A binder for this site has to fit small nonpolar patches set among acidic and basic side chains, where a charge that attracts one neighbour may repel the next. The target is a DUF47 family protein from Thermoprotei, possibly a single domain of it, and the site is mostly helical.

Target sequence: MGAPTWSWIGKQIEQEVIEKAIKHMSKISEVAELSQKLMEALHQRNSEEVARTFRDVDHFEEEADNIKRDAFKELSEGFIHPIDREELIRLILTGDDIAAYLKGASRRATMANLKELDEEVLKYAVTMSSRISEATKLLREAISIMNTNPKKALELADKVERIEEEVDDIRADALARVFQFCDGSKPSACLISKEIIDSLENSADKCEDVADVIRSIALMHL

The starting design is a 64-residue minibinder: GHRRRRPRITLEDFEEAVEIYLEIRRFDREHGLDNRDRDDEDLQLIIMFYQRFFDDDHRRRRRR

In silico complex, binder last:
Amino acid sequence: MGAPTWSWIGKQIEQEVIEKAIKHMSKISEVAELSQKLMEALHQRNSEEVARTFRDVDHFEEEADNIKRDAFKELSEGFIHPIDREELIRLILTGDDIAAYLKGASRRATMANLKELDEEVLKYAVTMSSRISEATKLLREAISIMNTNPKKALELADKVERIEEEVDDIRADALARVFQFCDGSKPSACLISKEIIDSLENSADKCEDVADVIRSIALMHL
Amino acid sequence: GHRRRRPRITLEDFEEAVEIYLEIRRFDREHGLDNRDRDDEDLQLIIMFYQRFFDDDHRRRRRR
């Protein structure tokens, strides 16, 4: 039991920041859903829908960035800070990268001549983006309970790790297909295909990194 | 049987790939995306495409 007044105030500040982290991850999950919709439109060769959906991805990623900045302002203000301040900062910074790499994958898709892209590569991109979207929903749930039900938060983080492992396996298969496709394709289609797959995997990597931060915070509350 | 030939890469095809590469790198820099580990792979692809273009162009010009 720490000093009653300071410990209690630190926990109240922690809860306020966690509420902002939940809002942040909720927006990131919306970006992930839009990115999945964009990859589905890409697979359907619908260039108008790809462009329209990218504008939504771009907008919601900007909103996530605004929430990040607001959370940093709260963490930097005041005399009393929560015991897990550094982990909360890392959570928000790493979480923001999830959306940034999804926006990067989506932007690359807008540069494509859709007729030139390989059908199997596009199917892999849809699957990867779908798994990333599921991971962000698990992350949001884990964040919401990591200070009050840390054992469940750890279980959710483990699920996210398994999703990242699956996405990494899919990336290996997708890149093998891209290599075969590049031998018979225009250089631009080859490059864009590789870049989409890699940006999606980078986003999944960040999901696992966020899960690791959640584990660190959850362990502080066991 | 005869193996399928790779499509020839025109100068326009190569230039398009370079333009897209540069735009991707510009976008990543503006948005703080770190892709350094994979940037080398992209550059190697660009070099490979240049070599295919050069080889095709060189053969056409070497007619005596």

All structures and outcomes here are computed by a model, not measured. Each mutant is made from the best design so far, the incumbent, and compared with it. Edits are always to the binder, whose two helices face the site, and residues numbered 100 or above are always the target's.

What happens with H31N and L33T, in the first helix and the loop after it? Predicted affinity is higher, and this mutant becomes the incumbent. His31 hydrogen-bonds to the target's Lys103, whereas Asn31 only grazes Lys103 and Ala100. Thr33 rests on Ala100 and Tyr101 as the leucine does, and the binder's Asp34 loses a backbone hydrogen bond to Tyr101. These contacts do not explain the gain, and neither edit can be credited alone.

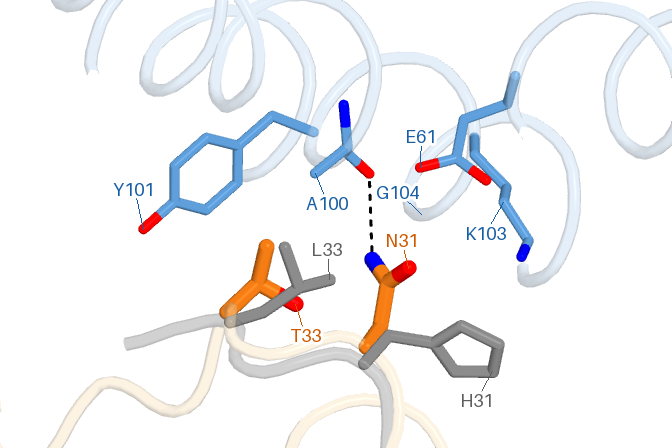
H31N and L33T near the target's Ala100, Tyr101 and Lys103, with old side chains in gray, new ones in orange and target residues in blue. In every panel, a dashed line is a polar contact in that particular model; some don't hold up in repeat predictions, and the text doesn't count them.

How do F49Y and R52K fare in the second helix? Computed binding is about the same, so the incumbent stays. Tyr49 keeps the phenylalanine's packing on Pro187 and Cys190, reaches Lys186 and hydrogen-bonds to the backbone of Cys182. Lys52, however, gives up the arginine's salt bridge with Asp183. A gain and a loss may cancel, or both may matter little.

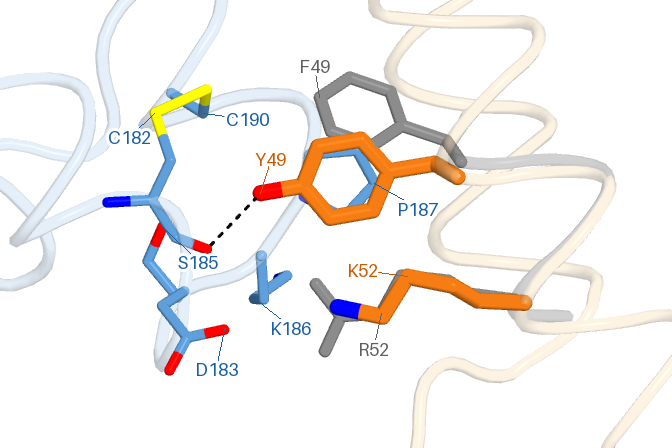
F49Y and R52K beside the target's Cys182, Asp183, Lys186, Pro187 and Cys190.

What does an aromatic ring in place of an acid, D42Y, do in the same helix? The mutant ranks about level and is not kept. Asp42 packs on Leu191 and Glu195 and pairs with Lys194, but its charge lies close to that of Glu195. Tyr42 replaces all this with a hydrogen bond to Glu195. Removing attraction and repulsion together plausibly leaves the balance unchanged.

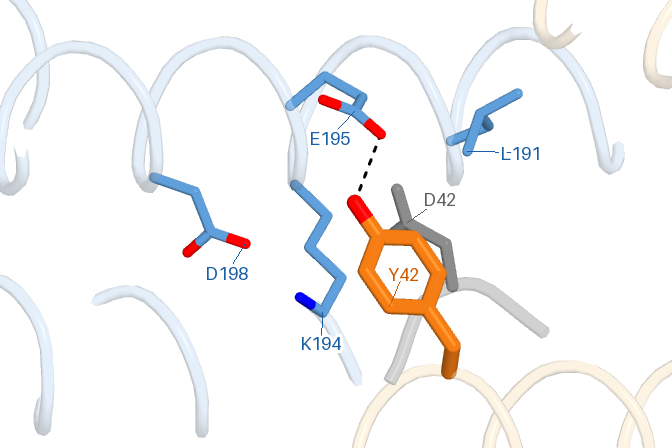
D42Y near the target's Leu191, Lys194 and Glu195, with the old binder laid onto the new pose.

What about F27L in the first helix? It underperforms in silico and is dropped. Phe27 lies across Lys103, Gly104 and Arg107, while Leu27 reaches only Arg107, and the binder's Glu23 loses its salt bridge to that arginine. Glycine leaves room on a helix surface, and a flat ring probably covers that space and the flanking side chains better than a branched leucine.

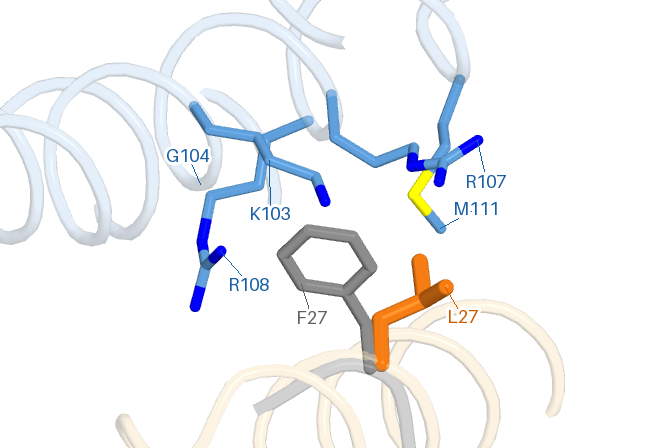
F27L against the target's Lys103, Gly104 and Arg107.

How does the first helix respond to E16I with D28Y? Predicted affinity is far lower, and the incumbent stands. Glu16 packs on Ser188, which Ile16 hardly reaches. Asp28 forms a salt bridge with Arg108, despite the nearby negative charge of Glu195, while Tyr28 merely brushes Glu195, Asp198 and Asn202. The lost charge pair is a likely cost, but this mutant cannot apportion the drop between its edits.

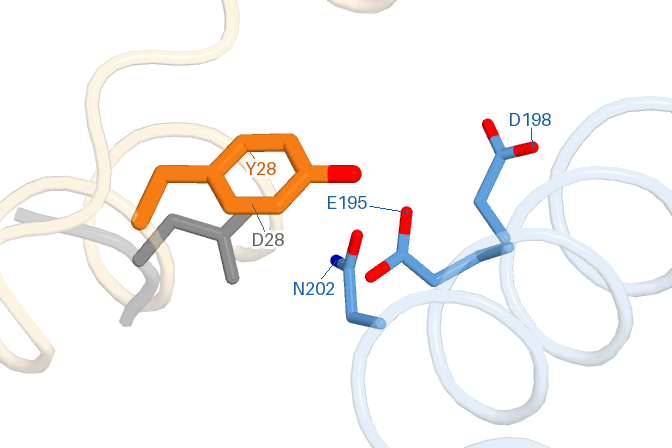
D28Y near the target's Glu195, Asp198 and Asn202, with the old binder laid onto the new pose.

What comes of D13H and R38S, one in each helix? The ranking scarcely moves, and neither is carried forward. His13 adds Lys186 to the aspartate's contact with Pro187. Arg38 packs on Asp198 and pairs with it, but sits near the like charge of Arg171. Ser38 gives up both interactions, keeps the backbone hydrogen bond to Lys194 and makes further hydrogen bonds to Lys194 and Glu195.

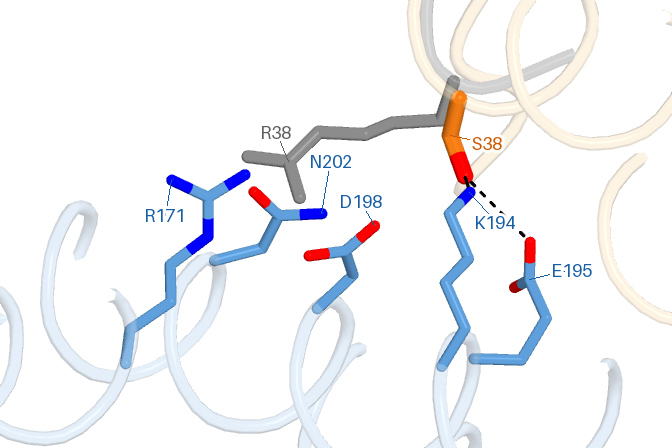
R38S among the target's Arg171, Lys194, Glu195 and Asp198.

And R38Q on its own? This mutant is predicted to bind more tightly and becomes the incumbent. Gln38 retains the backbone hydrogen bond to Lys194 and the packing on Asp198, trades the salt bridge for a hydrogen bond to Asn202, and brings no charge near Arg171. Serine is also neutral, so its length may be what favors glutamine: it sheds the repulsion while still lying against Asp198.

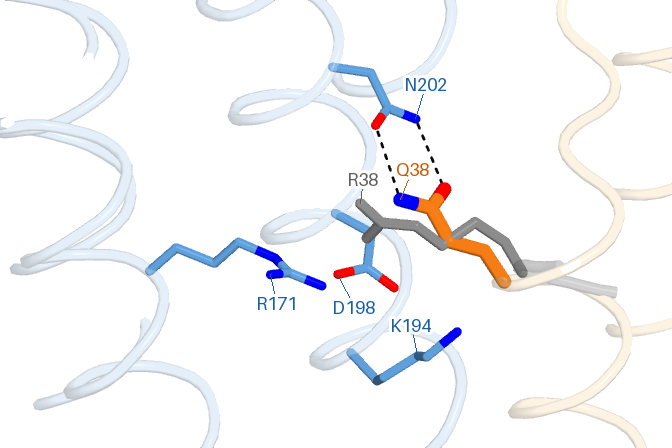
R38Q among the target's Arg171, Lys194, Asp198 and Asn202.

What if F27L is combined with E41D in the second helix? Computed binding goes down, and the mutant is set aside. Leu27 again loses Lys103 and Gly104. Glu41 packs on Lys194 and forms a salt bridge with it, whereas the shorter Asp41 makes only glancing contact. Since F27L alone already ranks worse, the cost of E41D is uncertain.

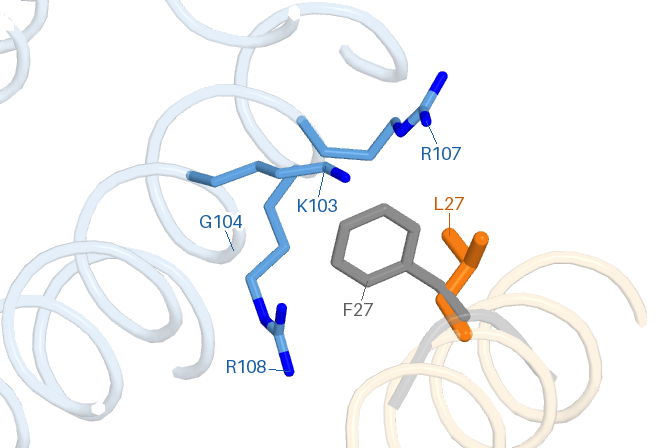
F27L beside the target's Lys103, Gly104, Arg107 and Arg108.

What is the effect of E23A in the first helix with R59E near the end of the second? Predicted affinity is essentially unchanged, and the incumbent remains. Ala23 loses the glutamate's salt bridge with Arg107 and most of its contact with Met111. Position 59 has no lasting target contact with either charge. The salt bridge from position 23 therefore looks dispensable, perhaps because water competes for it.

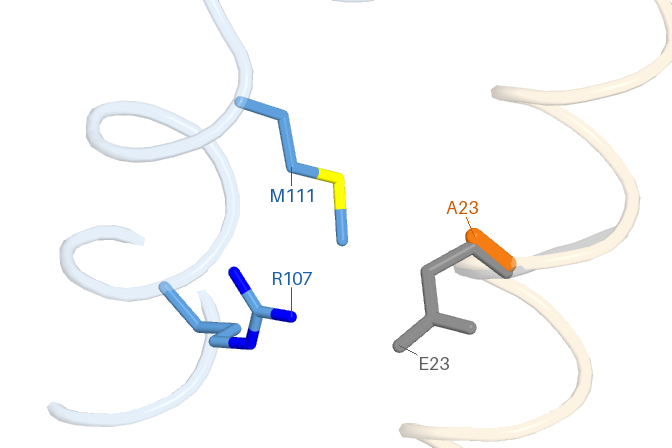
E23A near the target's Arg107 and Met111.

How does D28H do by itself? It ranks worse and is discarded. His28 packs on Tyr101 and Glu195 and hydrogen-bonds to the latter, but the salt bridge with Arg108 is gone. The binder's Ile24 also loses Met111, and Glu23 loses Arg107. The new contacts apparently cannot replace an acid facing Arg108.

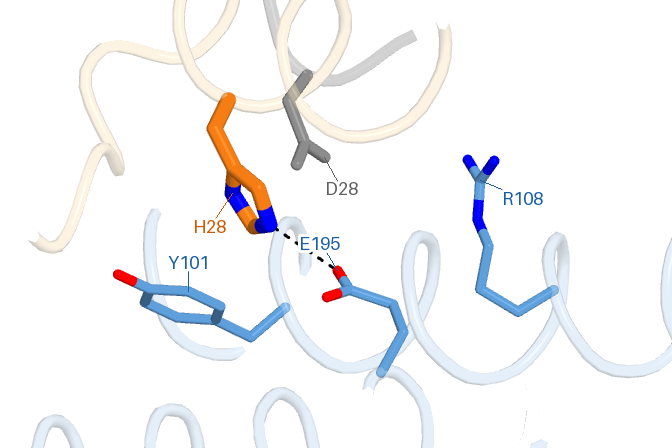
D28H among the target's Tyr101, Arg108 and Glu195.

Where do P7K, in the opening loop, and I20V, in the first helix, leave the design? It performs about equally in silico, so the incumbent holds. Pro7 touches Gly184, and Lys7 adds Ser185 and a backbone-to-backbone hydrogen bond with Asp183. Val20 meets Met111, Leu191 and Ile192 just as the isoleucine does, suggesting that this nonpolar patch accepts either branched side chain.

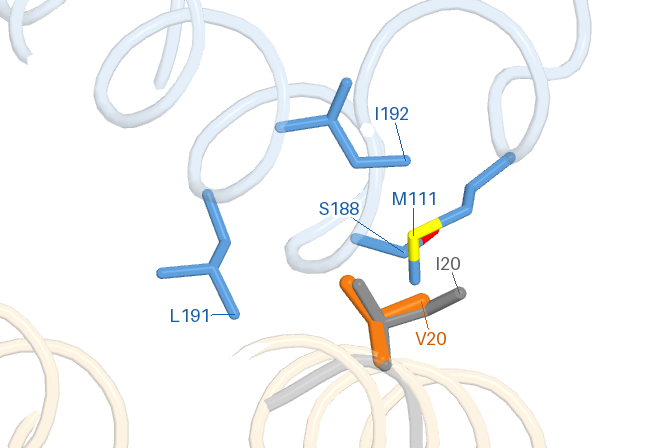
I20V against the target's Met111, Leu191 and Ile192.

What follows from E23F with D28S? The mutant is predicted to bind more weakly and is not adopted. Phe23 packs on Arg107 and Met111 without the salt bridge, and Ser28 offers Arg108 a neutral hydrogen bond in place of a charge pair. Because position 23 tolerates alanine and the other replacements of Asp28 also rank worse, D28S is the likelier cause, though it is not isolated.

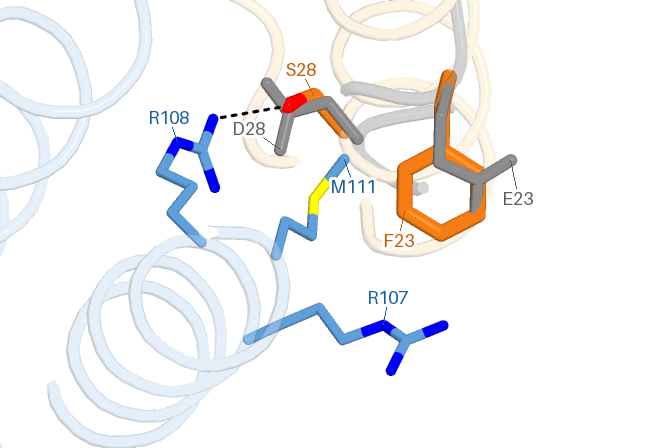
E23F and D28S beside the target's Arg107, Arg108 and Met111.

What does N31F do late in the first helix? Computed binding holds about steady, and Asn31 is retained. In the incumbent's model, the asparagine hydrogen-bonds to the backbone of Ala100, while Phe31 packs on Lys103 instead. The position seems able to exchange a polar contact for a nonpolar one.

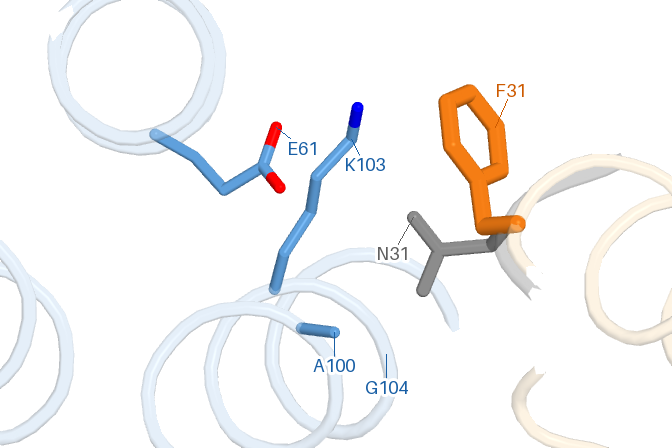
N31F near the target's Ala100 and Lys103.

How does F27L fare alongside L45R in the second helix? The mutant ranks far worse and is dropped. Leu27 once more touches only Arg107. Leu45 packs on Phe179, Cys190 and Lys194, but Arg45 finds no stable partner, and the binder shifts on the target. The fall exceeds that of F27L alone, suggesting that a positive charge suits this largely nonpolar spot beside a lysine poorly.

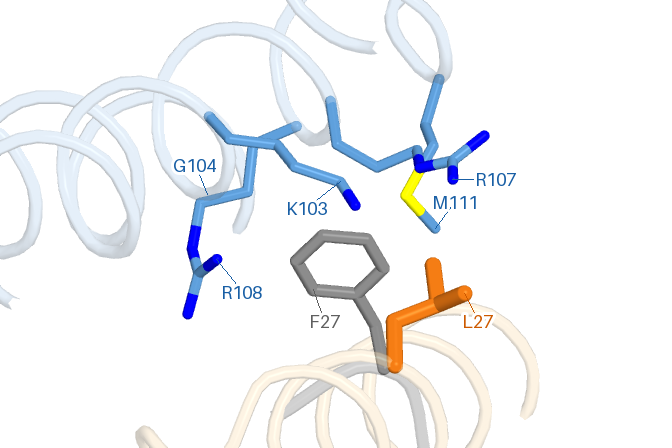
F27L near the target's Lys103, Gly104, Arg107 and Met111.

What happens with P7Y in the opening loop and A17L in the first helix? Predicted affinity is higher, and this mutant becomes the incumbent. Where proline touches only Gly184, Tyr7 lies along Gly184, Ser185, Lys186 and Pro187 and makes a backbone hydrogen bond with Asp183. Leu17 keeps the alanine's contact with Pro187 and extends to Leu191. Lys7 makes the same hydrogen bond without a gain, so broader packing is the more plausible explanation, though either edit could supply it.

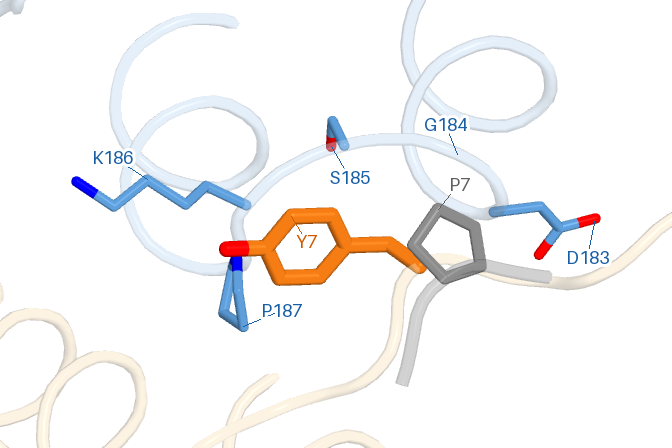
P7Y along the target's Asp183, Gly184, Ser185, Lys186 and Pro187.

That mutant is the best design overall, carrying P7Y, A17L, H31N, L33T and R38Q. It ranks far better than the start, and its interface is predicted with confidence.

Final sequence: GHRRRRYRITLEDFEELVEIYLEIRRFDRENGTDNRDQDDEDLQLIIMFYQRFFDDDHRRRRRR

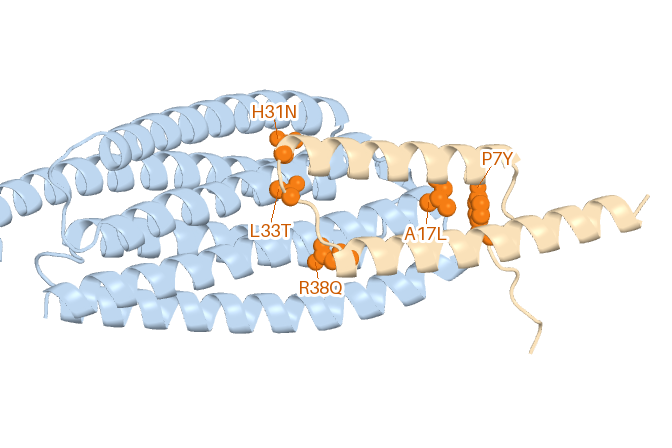
The final complex, with the target in pale blue, the binder in pale orange and side chains that differ from the start as orange spheres.

For this target, the predictions favor an aromatic ring at binder position 27 over Lys103, Gly104 and Arg107, and an acid at 28 facing Arg108. At 38 they favor a neutral polar side chain long enough to lie on Asp198 and reach Asn202. With less direct evidence, they also favor a nonpolar residue at 45 against Phe179 and Cys190, bulkier side chains at 7 and 17 around Pro187 and Leu191, and Asn31 paired with Thr33. Positions 20, 23, 31, 42 and 49 appear to allow some variation. The changes to avoid are shrinking Phe27 to leucine, removing the charge at 28 and, probably, placing arginine at 45. Salt bridges here need judging individually, since the one to Arg108 seems important while those with a like charge nearby at 38 and 42 can be given up without a predicted loss.